# Reading a helical minibinder against a pyrophosphatase: seventeen mutants, one interface

A single phenylalanine stands out on this face of the target, a pyrophosphatase from Kitasatospora. It is the only aromatic side chain in a site built mostly from small and greasy helix residues, with a few acids and a proline near one edge. A good binder has to cover that mixture. Every structure and every binding effect described here is computed; nothing has been measured at the bench.

Target sequence: MTNVEKAQCAADHAALNLASVFRVLNVESGVPQAEANELASAQLIGELMGLSDGLRLTPDEAAGELLRSLAALSAILFGELAALTGKSIEDLIQFRRMEVTYKGSGPALE

Starting minibinder, 71 residues: SKKELRKELKKLLLDFFKKNQDKDVDEIRENFEDLKKKLKEEFPGFDDEDLRLLEIIFELTLNVQFFFKRR

The two are predicted to dock like this:
């Protein structure tokens, strides 16, 4: 396995670890907000330090690999959701895009 | 060693966010500037790479905490 492949694999594991722990940030988890923030923060700190230390990545490279891995994970999850729901990936993304747009539409200040 | 410094930095960051969890963003940023100054003074092995890592982690962690306080 090349050094690039090792870095991408480690970043993919880091992204999955973050996704697993960040579930505590959802209201449905039942975890109090302060505790959820502490757990999520501890995981994020640990994963970024681990990528930087373990793979001779600069801090910016470690953050970039993690960002790439999180984006790829999102795409994989939309694909799996499409398979489970029978909807197209494009429809699922458009639903989320509309949700983001609606939440960002505060009082009209145009 | 660099590895031991990074372990201490992890502990200090965790303590920092715990102590600042109920403060507003502007105060947290001011306290982070103080933390960076203290680390530069107290740890001779603390270099620009360590500083950059600390800054990246701070910004990402602050975004996690700020985002969920608004939801």
């Amino acid at each position: 396995m090349t050094n690039v492949e090792k870095a991408q694999c480690a970043a993919d594991h880091a992204a999955l670890n973050l996704a697993s722990v960040f579930r505590v940030l959802n209201v449905e988890s039942g975890v109090p907000q302060a505790e959820a923030n502490e757990l999520a923060s501890a995981q994020l700190i640990g994963e970024l330090m681990g990528l930087s230390d373990g793979l001779r990545l600069t801090p910016d490279e470690a953050a970039g690999e993690l960002l790439r891995s999180l984006a790829a994970l999102s795409a994989i999850l939309f694909g799996e959701l499409a398979a489970l729901t029978g909807k197209s990936i494009e429809d699922l993304i458009q639903f989320r895009r509309m949700e983001v747009t609606y939440k960002g539409s505060g009082p009209a200040l145009e | 060693s660099k590895k031991e410094l990074r372990k201490e930095l992890k502990k200090l960051l965790l303590d920092f966010f715990k102590k600042n969890q109920d403060k507003d963003v502007d105060e947290i940023r001011e306290n982070f500037e103080d933390l960076k100054k203290k680390l530069k003074e107290e740890f001779p092995g603390f270099d620009d790479e360590d500083l950059r890592l600390l800054e990246i982690i701070f910004e990402l962690t602050l975004n996690v905490q700020f985002f969920f306080k608004r939801r």

Two binder helices do the work. In helix 1, Leu13 and Leu14 sit against target Ile45, while Lys18 pairs with target Glu38. In helix 3, Ile57 covers target Ile45, Leu48 and Met49, Arg52 pairs with target Asp60, and Phe68 reaches target Leu25 and Gln33. This design is the first incumbent, and each mutant is compared with the incumbent of its moment.

## 1. E49L/I56F/T61L

These three helix 3 changes are disfavored by the calculation, so the incumbent stays. Before them, binder Glu49 and Ile56 rest on target Pro59, Ile56 also touches target Asp60, and Thr61 meets target Ser41. The mutant has no reliably placed interface, so its new contacts can't be read. Adding bulk at 56 and 61 may crowd the helix, but the trio can't be separated.

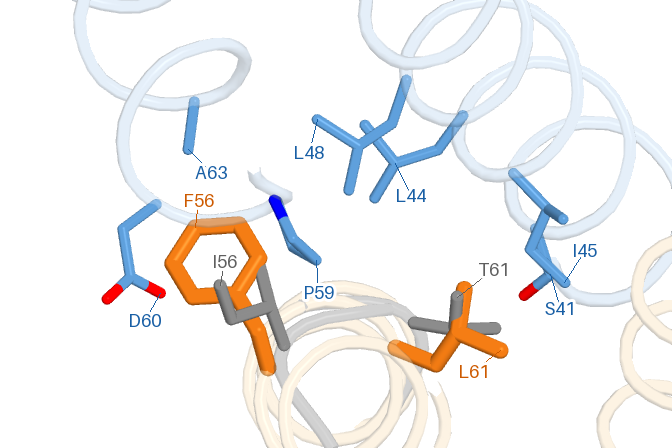
Close-up of I56F and T61L, with the old side chains gray, the new ones orange, and target residues including Ser41, Ile45, Pro59 and Asp60 blue. Here and below, any dashes link polar atoms that lie close in one sampled model; a bond that most other predictions lack is treated as absent in the text.

## 2. K18V/I57P/L60P

Predicted binding is reduced for this mutant, and the incumbent is kept. Binder Lys18 gives up its salt bridge with target Glu38, and Ile57 its place over target Ile45, Leu48 and Met49. Leu60 makes only light contact with target Leu44 and Leu48. The likely culprit is proline, which disrupts helices and appears here twice in the middle of one, though the loss of a charge pair may add to the harm.

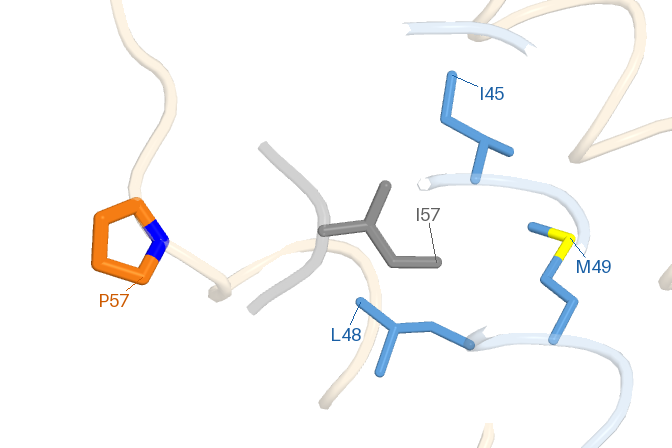
Close-up of I57P, with the variant laid onto the earlier design's pose, near target Ile45, Leu48 and Met49.

## 3. R6Y/K10S

The score calls this helix 1 mutant level with the incumbent, which therefore remains. Binder Arg6 loses its hydrogen bond to target Ser52, but Tyr6 settles on target Met49 and Asp53. Ser10 is too short to keep much of Lys10's contact with target Met49. Binder Leu9 now covers that methionine, and Gln65 gains a hydrogen bond to target Asn37. Gains and losses plausibly cancel.

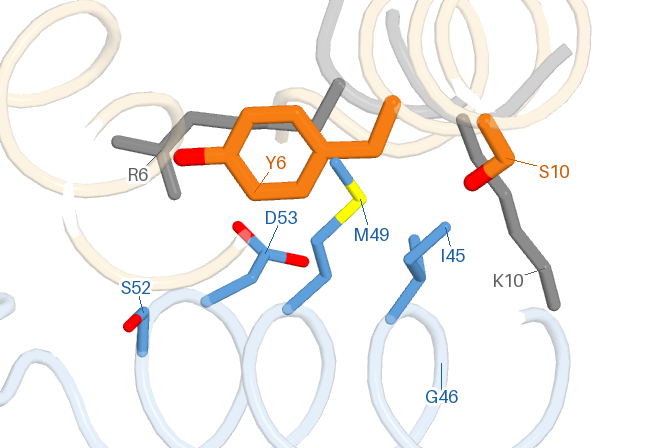
Close-up of R6Y and K10S beside target Met49, Ser52 and Asp53.

## 4. F17Y/K18R

Predicted binding is unchanged, and the incumbent carries on. Residue 17 of the binder has no steady target contact with either ring. At 18, arginine keeps the salt bridge to target Glu38, as expected when one positive side chain replaces another. Small new contacts appear elsewhere, such as binder Arg70 on target Val27, without moving the score.

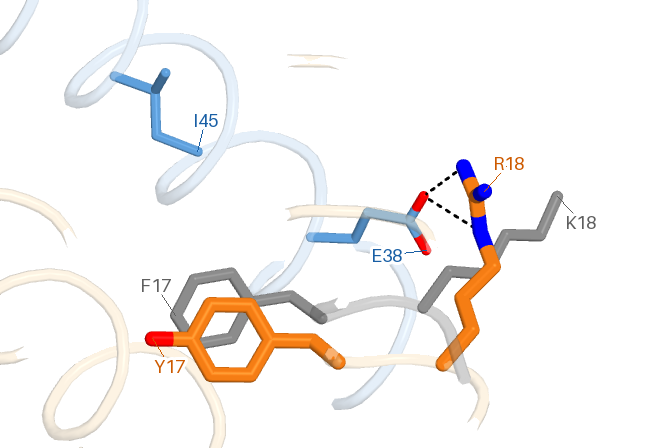
Close-up of F17Y and K18R near target Glu38 and Ile45.

## 5. L60M/V64I

Neither superior nor inferior by the score, this mutant leaves the incumbent in place. Binder Met60 makes fuller contact with target Leu44 and Leu48 than Leu60 does, and Ile64 stays on target Phe22 just as Val64 does. Both changes swap one greasy side chain for another, which probably explains the small effect.

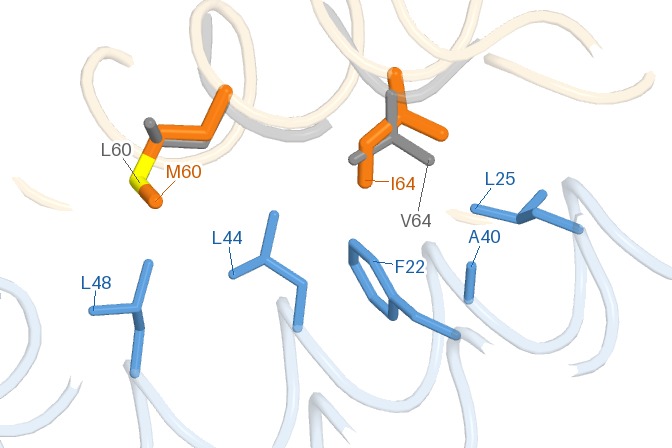
Close-up of L60M and V64I near target Phe22, Leu44 and Leu48.

## 6. L14Y/F17Y/E49L

The calculation disfavors this combination, and the incumbent holds. Binder Leu14 normally fits against target Ala42 and Ile45, and Glu49 against target Pro59. With all three changes, no dependable interface is predicted. A larger, more polar tyrosine at 14 may suit that greasy spot poorly. F17Y is harmless in the company of K18R, so it is a less obvious suspect, but E49L could share the blame.

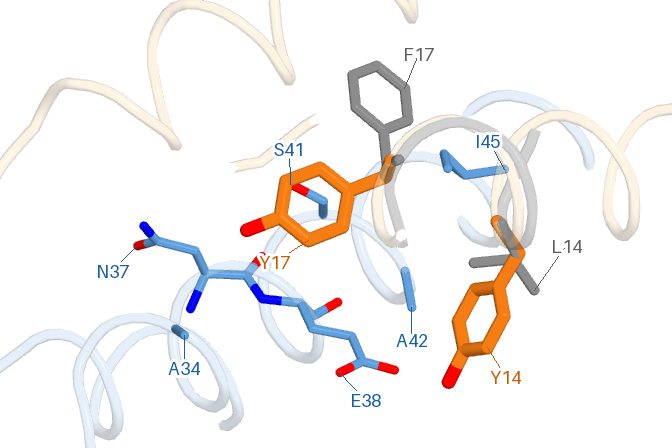
Close-up of L14Y and F17Y near target Glu38, Ser41, Ala42 and Ile45.

## 7. E49D/L60G

This mutant scores about even with the incumbent, which is not replaced. Binder Asp49 still rests on target Pro59, keeping the negative charge on a shorter side chain. Gly60 retains only a light touch on target Leu44 and loses the one on Leu48. Since Leu60 contributes little contact to begin with, trimming it may cost little.

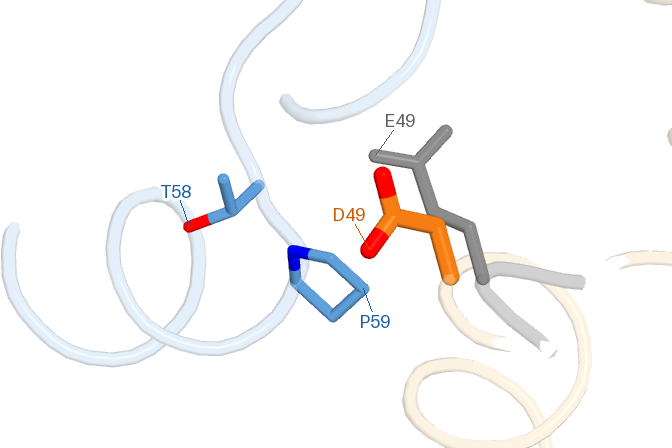
Close-up of E49D beside target Thr58 and Pro59.

## 8. F68L/K69R

Here the mutant is superior by the score and becomes the new incumbent. Binder Leu68 stays on target Leu25 and trades Gln33 for Ala36 and Asn37. Arg69 now lies against Gln33, where Lys69 has no steady contact. Nearby, binder Phe67 reaches target Leu25, and the Arg71 side chain hydrogen-bonds to the backbone of target Val24 and Leu25. A smaller greasy side chain at 68 may let this end sit closer, but the two changes arrive together and share the credit.

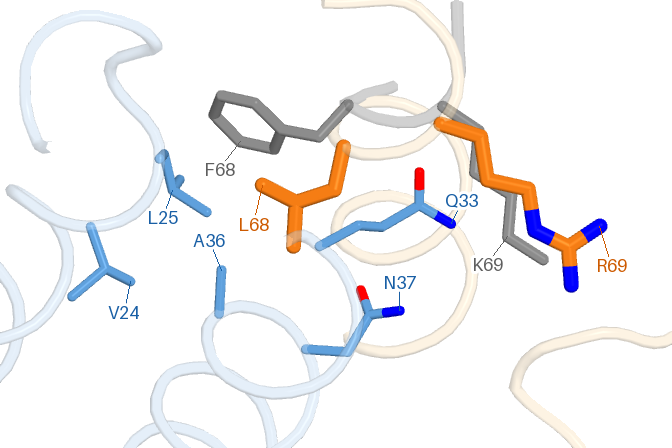
Close-up of F68L and K69R near target Leu25, Gln33, Ala36 and Asn37.

## 9. V64A/Q65I/F67W

Predicted binding is improved again, and this mutant takes over as incumbent. Binder Ala64 keeps contact with target Phe22 despite its small size. Ile65 sits firmly against target Asn37, which Gln65 only grazes. Trp67 moves from target Leu25 to Phe22 and Asn26, and pairing two aromatic side chains is a reasonable explanation for part of the gain. Binder Gln21 also picks up a hydrogen bond to target Asn37, while Arg71 loses some backbone hydrogen bonds. No single change can be credited.

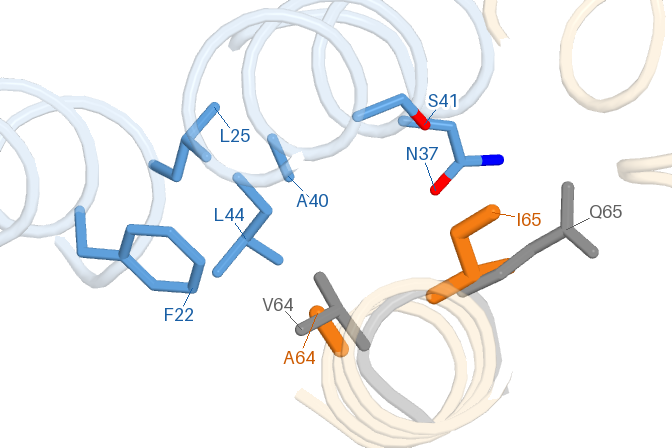
Close-up of V64A and Q65I near target Phe22, Asn37 and Ser41.

## 10. L14F/I56N/R69K

This mutant is strongly disfavored by the calculation, so the incumbent stands. Binder Leu14 gives up its fit on target Ala42 and Ile45, and Ile56 its contact with target Pro59 and Asp60; Arg69 only brushes target Gln33. No trustworthy interface is predicted afterwards. Polar asparagine is a doubtful stand-in for isoleucine against proline, and phenylalanine is bulkier than leucine at 14, but the data don't divide the damage.

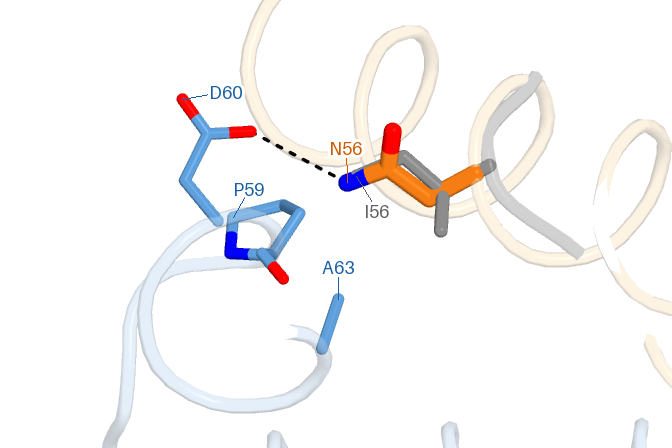
Close-up of I56N near target Pro59, Asp60 and Ala63.

## 11. E49Y/I65L/R71N

By a wide margin, this mutant is inferior by the score, and the incumbent remains. That is surprising at 49, where binder Tyr49 keeps target Pro59 and adds side-chain hydrogen bonds to the backbone of target Ser52 and Leu57. Leu65 still touches target Asn37. At 71, however, the Arg side chain's hydrogen bonds to the backbone of target Leu25 and Val31 vanish, and Asn71 makes only faint contacts. The shorter, uncharged side chain is a plausible cause. Binder Trp67 also loses target Phe22.

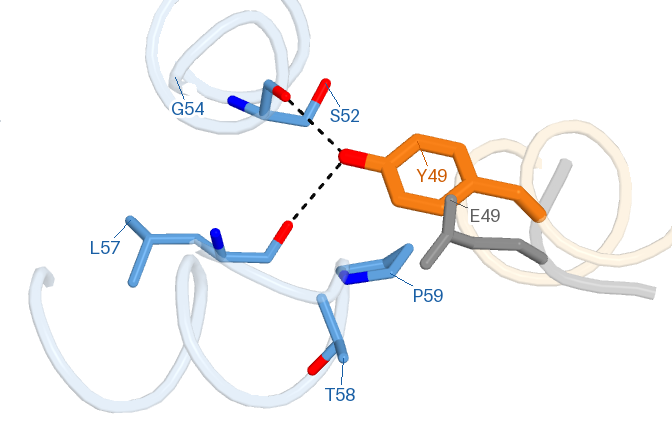
Close-up of E49Y near target Ser52, Leu57 and Pro59.

## 12. F17H/W67Q/R69H

Predicted binding is greatly reduced, and the incumbent is retained. Binder Trp67 sits on target Phe22 and Asn26 beforehand, while Phe17 and Arg69 make only light contacts. The mutant has no well-defined interface. Replacing tryptophan with glutamine removes the aromatic surface facing target Phe22, a likely contributor, though three changes are in play.

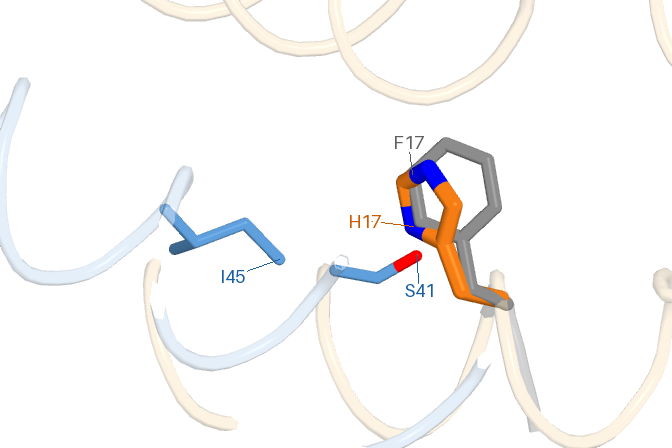
Close-up of F17H near target Ser41 and Ile45.

## 13. I57L/W67Y

The mutant is inferior by the score, and the incumbent survives. Binder Leu57 keeps all three of Ile57's partners, target Ile45, Leu48 and Met49. Tyr67, by contrast, only grazes target Phe22 and Asn26, where Trp67 sits firmly. The smaller ring is therefore the better-supported explanation, although binder Leu53 also loses target Ser52.

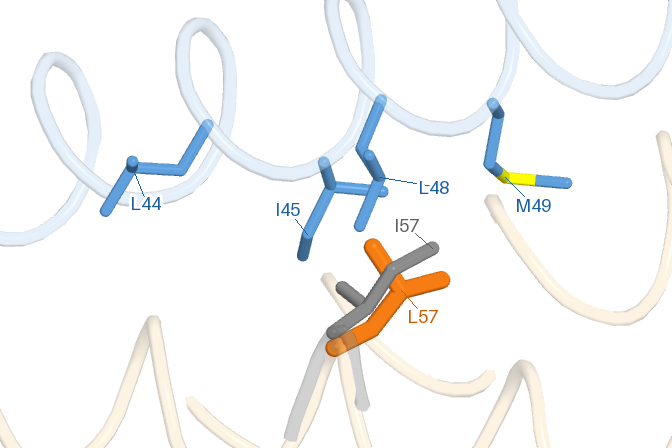
Close-up of I57L near target Ile45, Leu48 and Met49.

## 14. L9F/R71I

Together these changes are heavily disfavored by the calculation, so the incumbent is unchanged. Binder Leu9 touches target Met49 only lightly, whereas the Arg71 side chain hydrogen-bonds to the backbone of target Leu25 and Val31. Isoleucine can't form such side-chain hydrogen bonds, which may explain much of the loss. The mutant's own interface is too uncertain to confirm it.

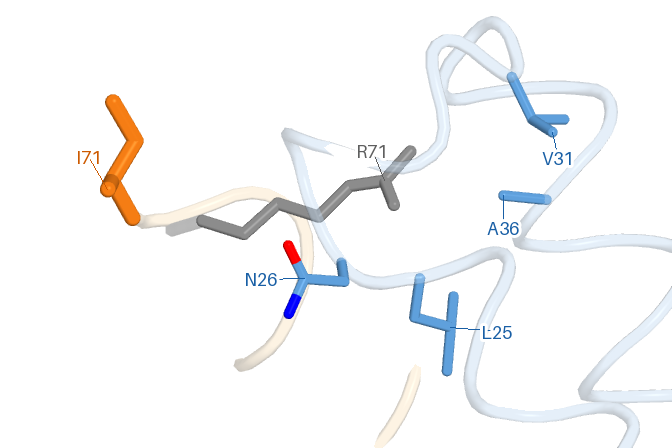
Close-up of R71I near target Leu25, Asn26 and Val31.

## 15. L9G/L68I/R69K

Predicted binding drops sharply, and the incumbent stays. Binder Gly9 keeps the light touch on target Met49, and Lys69 actually gains contact with target Gln33. Ile68 holds target Ala36 but loses Leu25, along with the backbone hydrogen bond to Gln33. The branched side chain may fit less well there, yet glycine's flexibility in helix 1 could matter too.

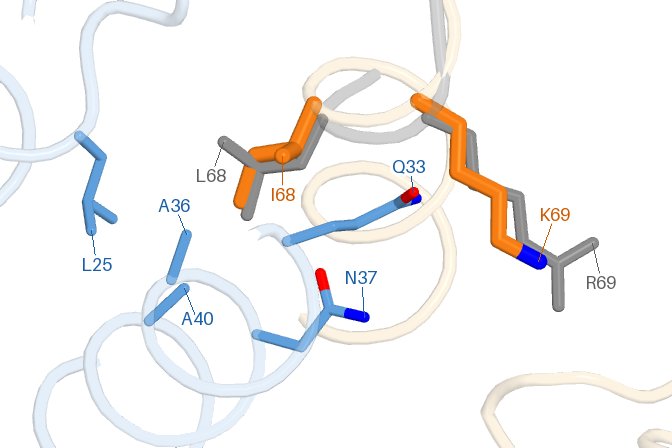
Close-up of L68I and R69K near target Leu25, Gln33 and Ala36.

## 16. L14I/F17A

Far inferior by the score, this mutant doesn't displace the incumbent. Binder Ile14 keeps target Ala42 but loses Ile45, and Ala17 keeps only a faint touch on target Ser41. Both changes thin the greasy contact with Ile45, a sensible reason for the drop, though they can't be weighed separately.

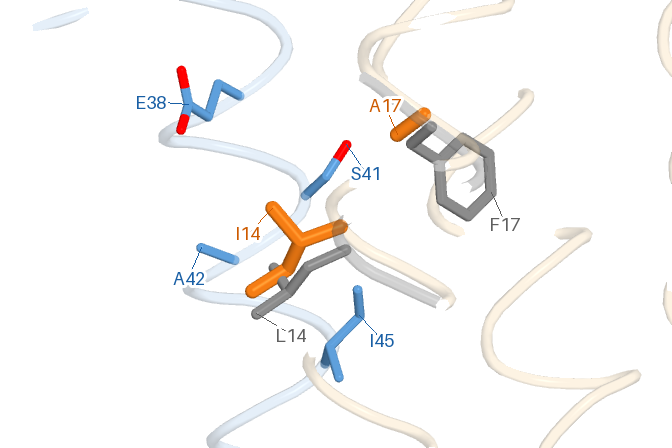
Close-up of L14I and F17A near target Ser41, Ala42 and Ile45.

## 17. K2R/T61A

This mutant is favored by the calculation and becomes the incumbent. Binder residue 2 has no steady target contact as lysine or arginine. Ala61 stays against target Ser41, as Thr61 does. Binder Arg6 now also covers target Met49, and Phe17 gains firm contact with Ser41. A smaller side chain at 61 may allow a closer fit, but the contacts don't prove it or isolate either change.

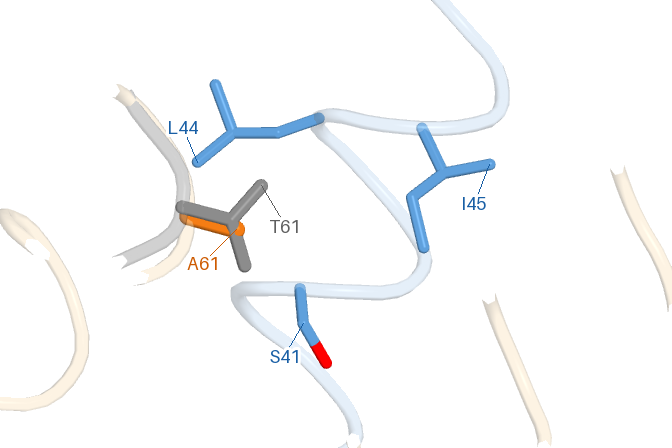
Close-up of T61A near target Ser41, Leu44 and Ile45.

## The overall best and what the target wants

The K2R/T61A mutant is the best of the series, predicted to bind far better than the starting design.

Final sequence: SRKELRKELKKLLLDFFKKNQDKDVDEIRENFEDLKKKLKEEFPGFDDEDLRLLEIIFELALNAIFWLRRR

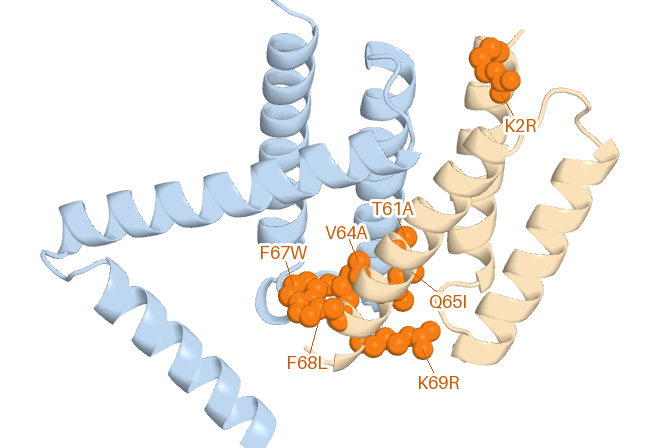
The whole final complex, with the target pale blue, the binder pale orange, and side chains that differ from the start shown as orange spheres.

The predictions favor a greasy core at binder positions 13, 14, 53, 56 and 57, facing target Ile45, Met49 and Pro59. Leucine is the safest choice at 14: tyrosine, phenylalanine and isoleucine all appear in losing mutants, though always with other changes. Proline at 57 or 60 is best avoided, while 60 otherwise tolerates methionine or glycine.

Near target Phe22, tryptophan at 67 with a small alanine at 64 is the favored arrangement; tyrosine and glutamine at 67 both come with losses. Leucine at 68 looks better than phenylalanine or isoleucine, and isoleucine at 65 suits target Asn37, again judged only from combined changes. Small alanine at 61 is preferred beside target Ser41.

At the edges, charge matters. A positive side chain at 18 answers target Glu38, Arg52 answers Asp60, and Arg6 pairs with Asp53 in the best model, though tyrosine at 6 is tolerated in the starting design. Arginine at 71 is worth keeping, since both replacements accompany large losses. At 49, glutamate or aspartate is the cautious choice: leucine and tyrosine appear only in losing mutants, even though tyrosine's contacts look good. That mismatch is a useful warning that more contacts don't always mean better predicted binding.